An arginine on a helix near the C-terminus of YfcD, a bacterial NUDIX hydrolase, sits at the centre of this binding site. Around it lie a tyrosine, a hydrophobic patch, a strand and the protein's tail. The binder is an antibody Fv, and each variant is compared with the working design, the best one so far. Nobody has measured binding here: the structures and outcomes are all computed predictions.

Target: MDEIVGIVDEHNRVVGAVPRSEMRAKRLAHRSTYILVFNSQGQLYVQKRTPTKDVFPGYYDLATGGVVLAGESYERGAARELEEELGIRDVALTKLFEFYFEDEHNHVWGGVFTCVYDGELRLQEEEVESVILLTPDDTLRHAQTAPYTPDGLYVLRRYLGQVA

Starting design: VH: QVQLVQSGAEVKKPGASVKVSCKASGYNLTNDIINWVRQAPGQGLEWMGEIYLAMGIIYYDEKFQGRVTMTRDTSISTAYMELSRLRSDDTAVYYCARELIVLLDGLDYWGQGTTVTVSS VL: DIQMTQSPSFLSASVGDRVTITCRASQSVRIWLAWYQQKPEKAPKRLIYKATNLDSGVPSRFSGSGSGTEFTLTISSLQPEDFATYYCQQYLGLRFTFGQGTKLEIK

This is the structural model for those sequences.
Amino acid sequence: MDEIVGIVDEHNRVVGAVPRSEMRAKRLAHRSTYILVFNSQGQLYVQKRTPTKDVFPGYYDLATGGVVLAGESYERGAARELEEELGIRDVALTKLFEFYFEDEHNHVWGGVFTCVYDGELRLQEEEVESVILLTPDDTLRHAQTAPYTPDGLYVLRRYLGQVA
Amino acid sequence: QVQLVQSGAEVKKPGASVKVSCKASGYNLTNDIINWVRQAPGQGLEWMGEIYLAMGIIYYDEKFQGRVTMTRDTSISTAYMELSRLRSDDTAVYYCARELIVLLDGLDYWGQGTTVTVSS
Amino acid sequence: DIQMTQSPSFLSASVGDRVTITCRASQSVRIWLAWYQQKPEKAPKRLIYKATNLDSGVPSRFSGSGSGTEFTLTISSLQPEDFATYYCQQYLGLRFTFGQGTKLEIK
């Protein structure tokens, strides 16, 4: 349960490892992955978070991902999260950019990836309630009437500005 | 209906700083990005930067990097822009303007503007 | 950075005239272009977004066209309240840029 996560300094350099509970309690800066998962037709796999999630329960999350563990690169963390949450393996990941945010609960260095996947999913029932396929434009339209995680929305906005 | 209300006009001396506020009413801050745009007398619009209110993510135009600071206080629905080491050519009207992250429709609502005069 | 160049910088026209203002981008902005109207002593007001979409409450005599690097704002029959300065703006990337403006005055 209490995973060991990597912690970072203000320059995104790994400086230590602590239990996840300590990272949360002390608001220690850490890394998270954000993966935009597309099918070959350009539709995004948009998941709905279970109502039991700690953060943003029941929200739509257009970027799969999670906290990077101790000793883990962004790339290994992204691949692990894809397999754990969606059952996706053996895909090429393309890193797009990094970003930083902090609020009253978090200090996060995000690493953003994209990949293409056309296979079947195997959802982690504790984390993912359901998945829908939406184009990026349809995702933004849906977000006008349904709650989406704000970091996911930021990632999509940055992606759309880069792929123009 | 969304309204952006800015703080009042200011007169400053060269070398000082100015902090302009932009208070939003009647909207959901989760989706709002506040952009800052200035306009010198008789000149066009100049984009200064933006802040995504939900996360505090900031991008500054390179011209202002090192002199501008954008912040927010979400508890009172307010964004701030501070410009330091003022020069006479910083005399302008400073606008805040809203962008909705989910629409990609540009700047839909603008504040009334704040006149900043820097006189030597 | 994406530079936006408007032409003309200044335009004199009569009520009832049809006018066009063009905006050129230094590289493709696809459809992510907006047009703003600004009257003296007032904040800008959005007229058009995504190159062609008319904002609600904007009279139908205004229209936008173009994509990529070339965009046009057209006013089909000028009214007295249309004498203002018009700006295009790209919002494709994270850094927005405005055209230098087109001042439209009564002839």
């Amino acid at each position: 349960m209490d995973e060991i996560v990597g912690i970072v300094d203000e320059h995104n350099r790994v400086v230590g490892a602590v239990p996840r509970s300590e990272m949360r309690a002390k608001r220690l800066a850490h890394r998270s992955t954000y993966i935009l998962v597309f099918n070959s037709q350009g539709q995004l796999y948009v998941q709905k978070r279970t109502p039991t999630k700690d953060v943003f329960p029941g929200y739509y999350d257009l970027a799969t991902g999670g906290v990077v563990l101790a000793g883990e690169s962004y790339e290994r963390g992204a691949a692990r999260e894809l397999e754990e949450e969606l059952g996706i393996r053996d895909v090429a990941l393309t890193k797009l950019f990094e970003f930083y945010f902090e609020d009253e609960h978090n200090h996060v260095w995000g690493g953003v990836f994209t990949c293409v996947y056309d296979g079947e999913l195997r959802l982690q029932e504790e984390e993912v309630e359901s998945v829908i396929l939406l184009t990026p434009d349809d995702t933004l339209r849906h977000a006008q009437t349904a709650p989406y995680t704000p970091d996911g929305l930021y990632v999509l906005r940055r992606y759309l500005g880069q792929v123009a | 209906q969304v309204q952006l209300v800015q703080s009042g006009a200011e007169v400053k001396k060269p070398g000082a700083s100015v902090k302009v506020s932009c208070k939003a009413s009647g909207y959901n801050l989760t989706n709002d990005i506040i952009n800052w745009v200035r306009q010198a007398p008789g000149q066009g619009l100049e984009w200064m930067g933006e802040i995504y209110l939900a996360m505090g993510i900031i991008y500054y135009d390179e011209k202002f990097q090192g002199r501008v600071t954008m912040t927010r206080d979400t508890s009172i629905s307010t964004a701030y822009m501070e410009l330091s080491r003022l020069r006479s050519d910083d005399t302008a009207v400073y606008y805040c303007a809203r962008e909705l992250i989910v629409l990609l429709d540009g700047l839909d609502y603008w504040g009334q503007g704040t006149t900043v005069t820097v006189s030597s | 950075d994406i530079q936006m160049t408007q032409s003309p910088s200044f335009l004199s026209a009569s009520v009832g005239d049809r006018v066009t203002i063009t905006c050129r981008a230094s590289q493709s902005v696809r459809i992510w272009l907006a047009w703003y109207q600004q009257k003296p002593e007032k904040a800008p007001k959005r007229l058009i977004y995504k190159a062609t979409n008319l904002d609600s409450g904007v009279p139908s005599r205004f229209s936008g066209s173009g994509s990529g690097t070339e965009f046009t704002l057209t006013i089909s029959s000028l009214q007295p309240e249309d004498f203002a300065t018009y700006y295009c703006q790209q919002y494709l990337g994270l850094r927005f840029t405005f055209g230098q403006g087109t001042k439209l005055e009564i002839k």

Binder residues are marked HC (heavy chain) or LC (light chain) and numbered sequentially along each; unmarked residues are the target's. At the start, the central Arg157 forms salt bridges with HC Glu50 and HC Glu99. CDR-H2 covers Pro150 and Tyr154, CDR-H3 lies across Leu153, and the light chain reaches Arg158 and Ala164.

## HC positions 52 and 99

Q: How does HC Tyr52Arg + HC Glu99Arg compare with the starting design?

A: Its predicted affinity falls far short. HC Tyr52 rests against Pro150 and Tyr154 and hydrogen-bonds to the Pro150 backbone, while HC Glu99 pairs with Arg157. The variant cannot be placed reliably, but losing the ring and adding positive charge near Arg157 are both plausible causes.

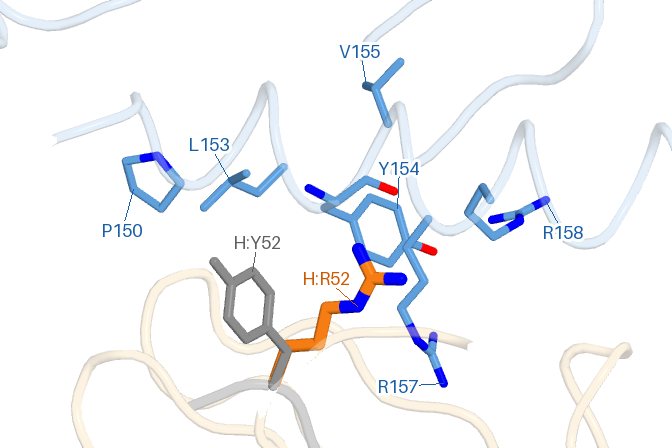
HC Tyr52Arg laid onto the earlier pose near Pro150 and Tyr154, with the old side chain gray, the new one orange and target residues blue. Dashes in these pictures mark polar contacts in a single prediction; the text follows the consensus of the predictions, so the two can differ.

## HC position 99

Q: Would the antibody bind better or worse after HC Glu99Ser?

A: Neither; predicted binding is similar. Serine gives up the CDR-H3 salt bridge to Arg157 and finds no lasting contact. That bridge seems dispensable, perhaps because burying charges costs about as much as pairing them returns.

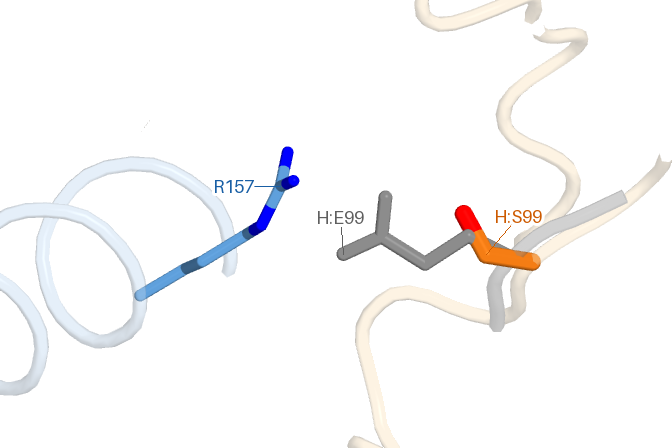
HC Glu99Ser beside Arg157.

## HC position 103

Q: Is HC Leu103Val a gain or a loss for binding?

A: A wash, according to the prediction. This CDR-H3 leucine leans on Gln144, which the shorter valine only grazes, so the contact probably contributes little.

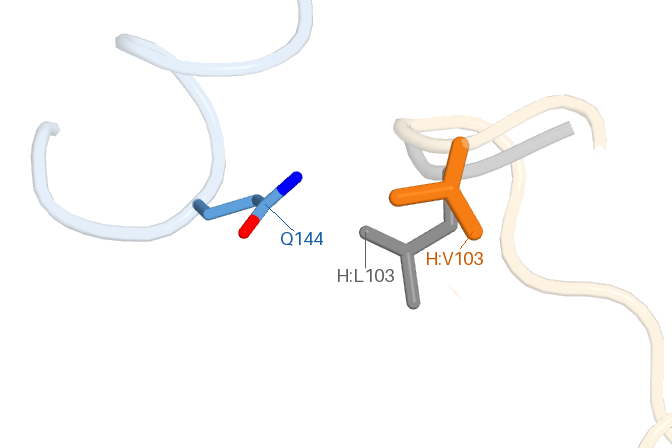
HC Leu103Val beside Gln144.

## LC position 96

Q: Is binding diminished in the LC Phe96Met variant?

A: No, modelled binding is about the same. Both hydrophobic side chains merely brush Arg157 from CDR-L3. The start remains the working design.

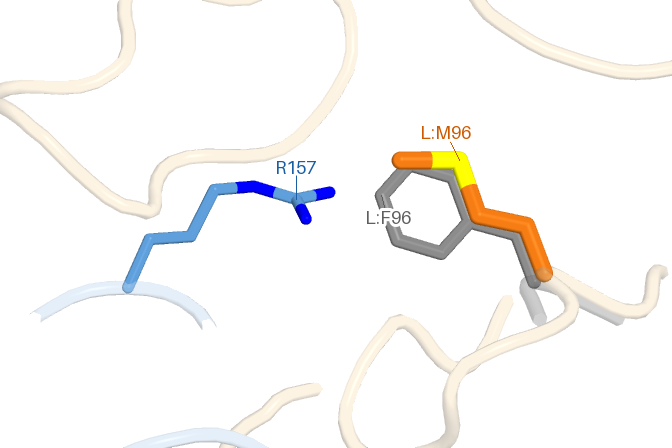
LC Phe96Met near Arg157.

## LC position 92

Q: What's the verdict on LC Leu92Lys?

A: Very favourable: predicted binding improves greatly, and this becomes the working design. Leucine in this CDR-L3 position sits against Ala164, whereas lysine just skims Gly161. Meanwhile, LC Arg30 gains a hydrogen bond to the Ala164 backbone. The tail's exposed oxygens may prefer a polar, positive neighbour, though lysine's own contact hardly explains so large an effect.

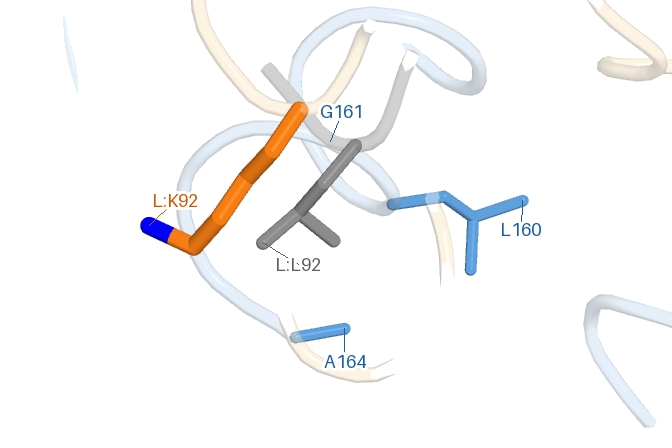
LC Leu92Lys with Leu160, Gly161 and Ala164.

## HC 33 and 102, LC 30

Q: Would you expect HC Ile33Leu + HC Val102Leu + LC Arg30Lys to loosen the binder's hold?

A: Yes, the computed hold loosens sharply. HC Leu33 still meets Arg157, and HC Leu102 keeps Ala143 and Leu153 but loses Gln144. LC Lys30 retains the hydrogen bond to the Ala164 backbone, yet gives up arginine's packing there and its bond to the Val163 backbone. Lysine's smaller charged group may grip the tail less well, but no replacement is tested alone.

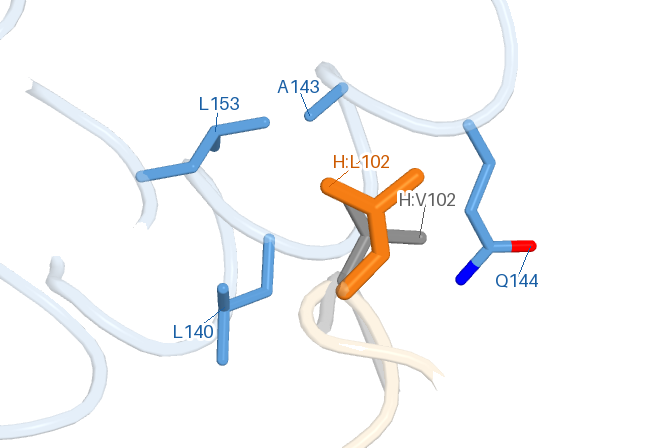
HC Val102Leu among Leu140, Ala143, Gln144 and Leu153.

## HC positions 52 and 103

Q: How does HC Tyr52Arg + HC Leu103Asn compare with the working design?

A: It falls far below it in predicted affinity. The old residues cover Pro150, Tyr154 and Gln144; the new contacts are unknown because the complex is too uncertain. Both variants carrying HC Tyr52Arg fare badly, which casts suspicion on losing the aromatic ring without clearing the asparagine.

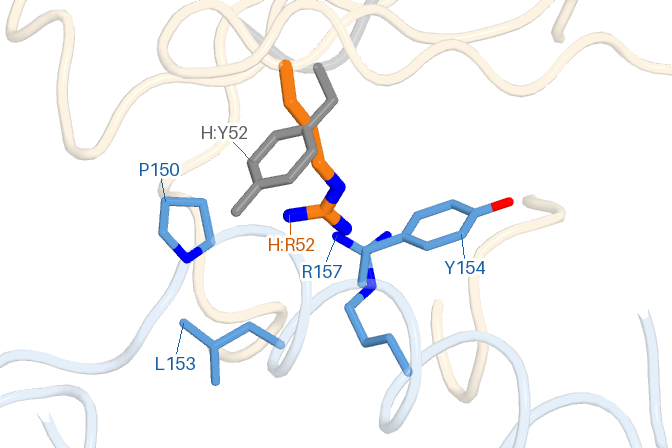
HC Tyr52Arg with Pro150, Leu153, Tyr154 and Arg157.

## HC 102, LC 94

Q: Would binding be better or worse after HC Val102Met + LC Leu94Glu?

A: Neither; it is expected to be similar. LC Glu94 keeps leucine's packing against Arg158 and adds a salt bridge, while HC Met102 holds Ala143 but loses Gln144 and Leu153. The effects may cancel, or both may be small. Neither replacement is kept.

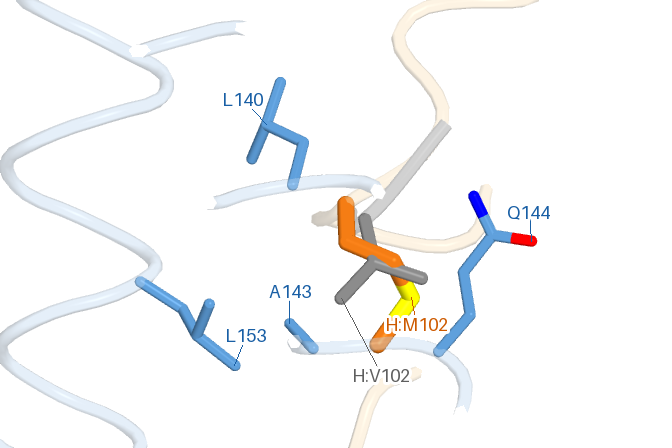
HC Val102Met near Ala143, Gln144 and Leu153.

## HC 54, LC 92 and 94

Q: Is HC Ala54Gly + LC Lys92Leu + LC Leu94Ile a gain or a loss?

A: A large predicted loss. Without its methyl group, HC Gly54 scarcely reaches Pro150. LC Leu92 lies against Gly161 and Ala164, and LC Ile94 reaches Arg157 as well as Arg158, but LC Arg30 loses its hydrogen bond to Ala164. Undoing the lysine is the likeliest cause, given its effect alone.

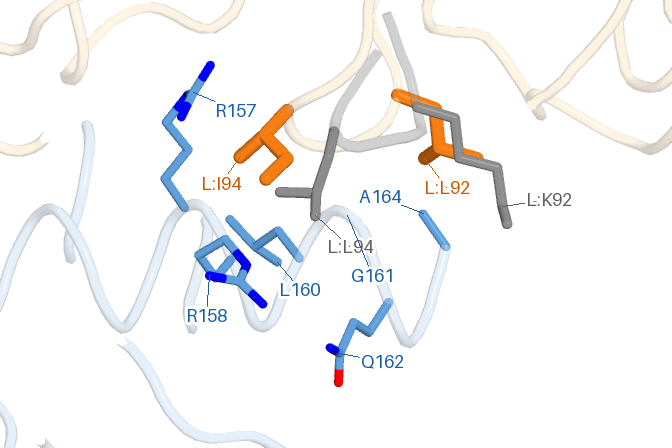
LC Leu94Ile + LC Lys92Leu with Arg157, Arg158, Gly161 and Ala164.

## HC 57 and 102, LC 95

Q: Is binding diminished by HC Ile57Ala + HC Val102Leu + LC Arg95Pro?

A: No, predicted binding is enhanced, and all three are carried forward. HC Ala57 leaves Phe99 and Phe101 but stays on Tyr154. Its neighbours gain backbone-to-backbone hydrogen bonds, HC Gly56 with Glu102 and HC Ile58 with Tyr100, suggesting that a smaller side chain lets CDR-H2 settle alongside the target's strand.

HC Leu102 keeps valine's partners, and LC position 95 makes no lasting contact either way. HC Glu50 gains a hydrogen bond to Tyr154, while HC Tyr52 loses its bond to Pro150 and HC Leu103 leaves Gln144. No single replacement can claim the credit.

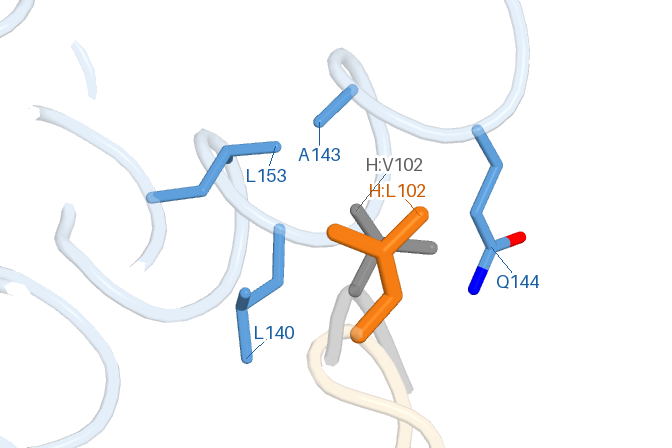
HC Val102Leu with Leu140, Ala143, Gln144 and Leu153.

## HC position 31

Q: What's the verdict on HC Asn31His?

A: Neutral: computed binding is essentially unchanged. Asparagine in CDR-H1 has no stable partner and histidine only grazes Leu153, so the position looks peripheral. Asparagine stays.

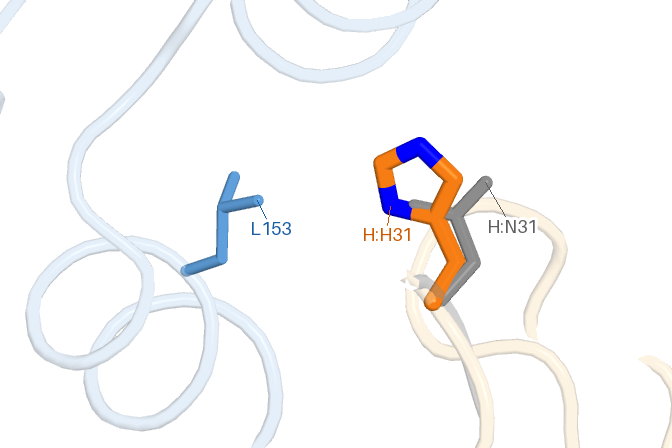
HC Asn31His near Leu153.

## HC position 99 again

Q: Would you expect HC Glu99Tyr to loosen the hold?

A: No, the modelled hold is much the same, and glutamate stays. Tyrosine trades the Arg157 salt bridge for packing against that residue. LC Lys92 shifts its hydrogen bond from the Gln162 backbone to that of Gly161, and HC Leu104 leaves Leu160. As with serine, a negative charge seems optional here.

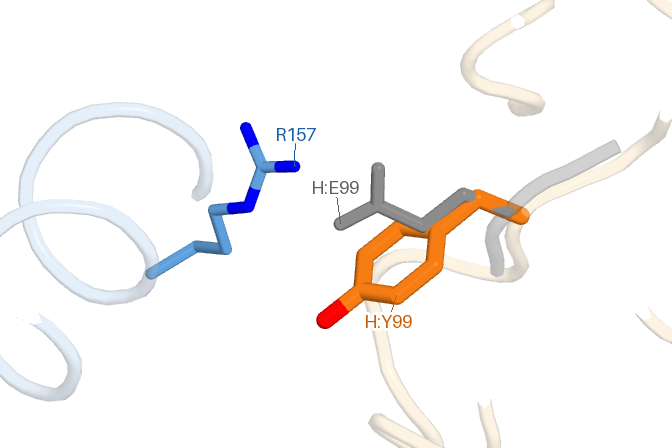
HC Glu99Tyr beside Arg157.

## HC 52 and 102, LC 94

Q: How does HC Tyr52Ile + HC Leu102Tyr + LC Leu94Tyr compare with the working design?

A: Its predicted affinity is far lower, and no dependable binding geometry emerges. The variant removes the ring over Pro150 and Tyr154 and adds bulky rings where leucines meet Ala143, Gln144, Leu153 and Arg158. Lost packing, crowding or both could be responsible.

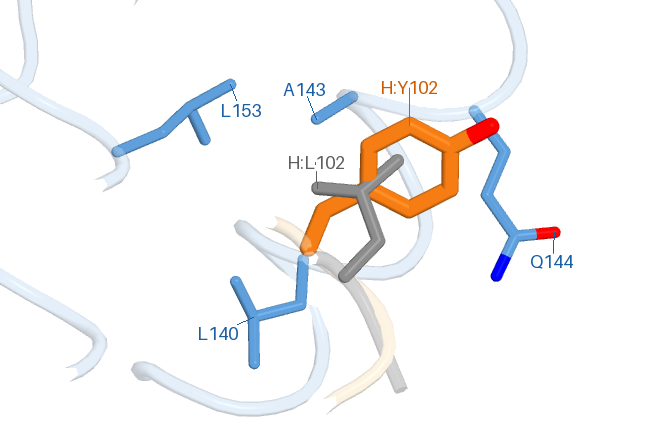
HC Leu102Tyr with Leu140, Ala143, Gln144 and Leu153.

## HC 50, LC 31

Q: Would the antibody bind better or worse after HC Glu50Tyr + LC Ile31Asp?

A: Better, the prediction says, and both join the working design. HC Tyr50 gives up the Arg157 salt bridge, keeps the hydrogen bond to Tyr154 and adds packing against that ring. LC position 31 has no stable contact before or after, though aspartate could act indirectly, so the credit remains open.

LC Trp32 takes over Leu160 from HC Leu104, and the LC Tyr91 backbone now hydrogen-bonds to Arg157. LC Lys92 switches from the Gln162 backbone to that of Gly161, while LC Arg30 loses its bond to Ala164.

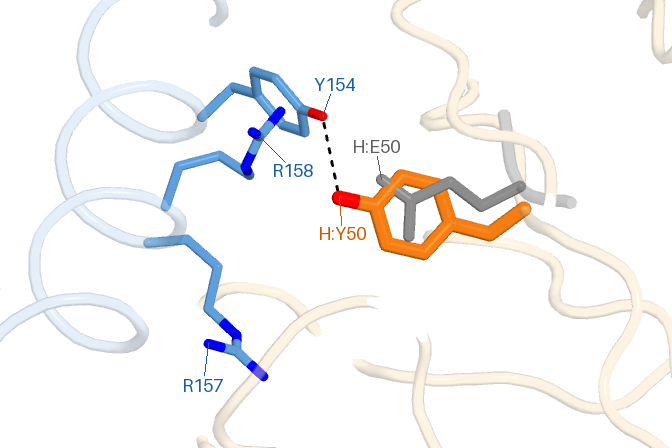
HC Glu50Tyr with Tyr154, Arg157 and Arg158.

## HC 55 and 57, LC 32

Q: Is HC Met55Lys + HC Ala57Ile + LC Trp32Phe a gain or a loss?

A: A predicted loss, so the working design stands. HC Lys55 keeps Phe101 and Asp151 and gains a salt bridge to Asp103, but leaves Pro150. HC Ile57 regains Phe99 and Phe101, while the smaller LC Phe32 hardly reaches Leu160. Thinner packing on the helix, or renewed bulk beside the strand, may outweigh the new charge pair.

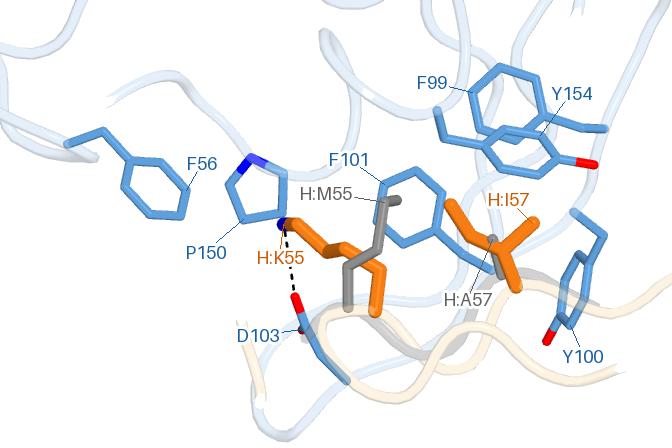
HC Met55Lys + HC Ala57Ile with Phe99, Phe101, Asp103, Pro150 and Tyr154.

## What YfcD wants from a binder

The best design overall carries HC Glu50Tyr + HC Ile57Ala + HC Val102Leu + LC Ile31Asp + LC Leu92Lys + LC Arg95Pro. It is predicted to bind far better than the start, with a confidently modelled interface.

Final design: VH: QVQLVQSGAEVKKPGASVKVSCKASGYNLTNDIINWVRQAPGQGLEWMGYIYLAMGAIYYDEKFQGRVTMTRDTSISTAYMELSRLRSDDTAVYYCARELILLLDGLDYWGQGTTVTVSS VL: DIQMTQSPSFLSASVGDRVTITCRASQSVRDWLAWYQQKPEKAPKRLIYKATNLDSGVPSRFSGSGSGTEFTLTISSLQPEDFATYYCQQYKGLPFTFGQGTKLEIK

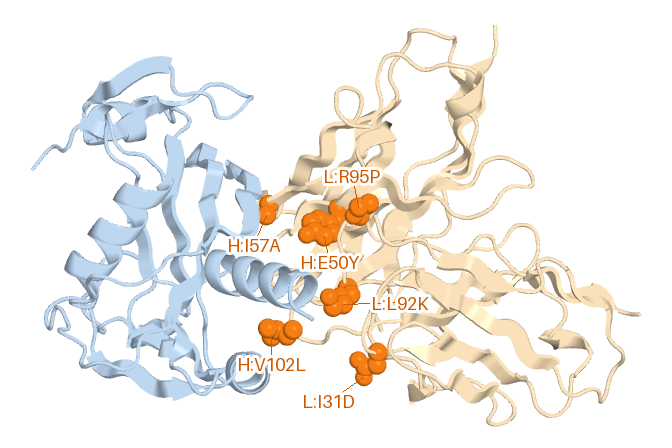
The whole final complex, with the target pale blue, the binder pale orange and side chains that differ from the start as orange spheres.

The predictions most clearly favour lysine over leucine at LC 92, where it ends up hydrogen-bonding to the backbone of Gly161 and Val163. Evidence from combined replacements favours tyrosines at HC 50 and 52 around Tyr154, and a small residue at HC 57 beside the strand. Hydrophobic side chains complete the interface: HC Ala54 and HC Met55 on Pro150, HC Ile101 and HC Leu102 on Leu153, HC Leu104 on Leu140, LC Leu94 on Arg158 and LC Trp32 on Leu160.

The predictions disfavour every tested combination that removes HC Tyr52, and suggest caution even with conservative replacements at LC Arg30 and LC Trp32. Salt bridges alone are a poor guide: despite the arginines at this site, the favoured designs rely on fitted packing and hydrogen bonds to the target's backbone.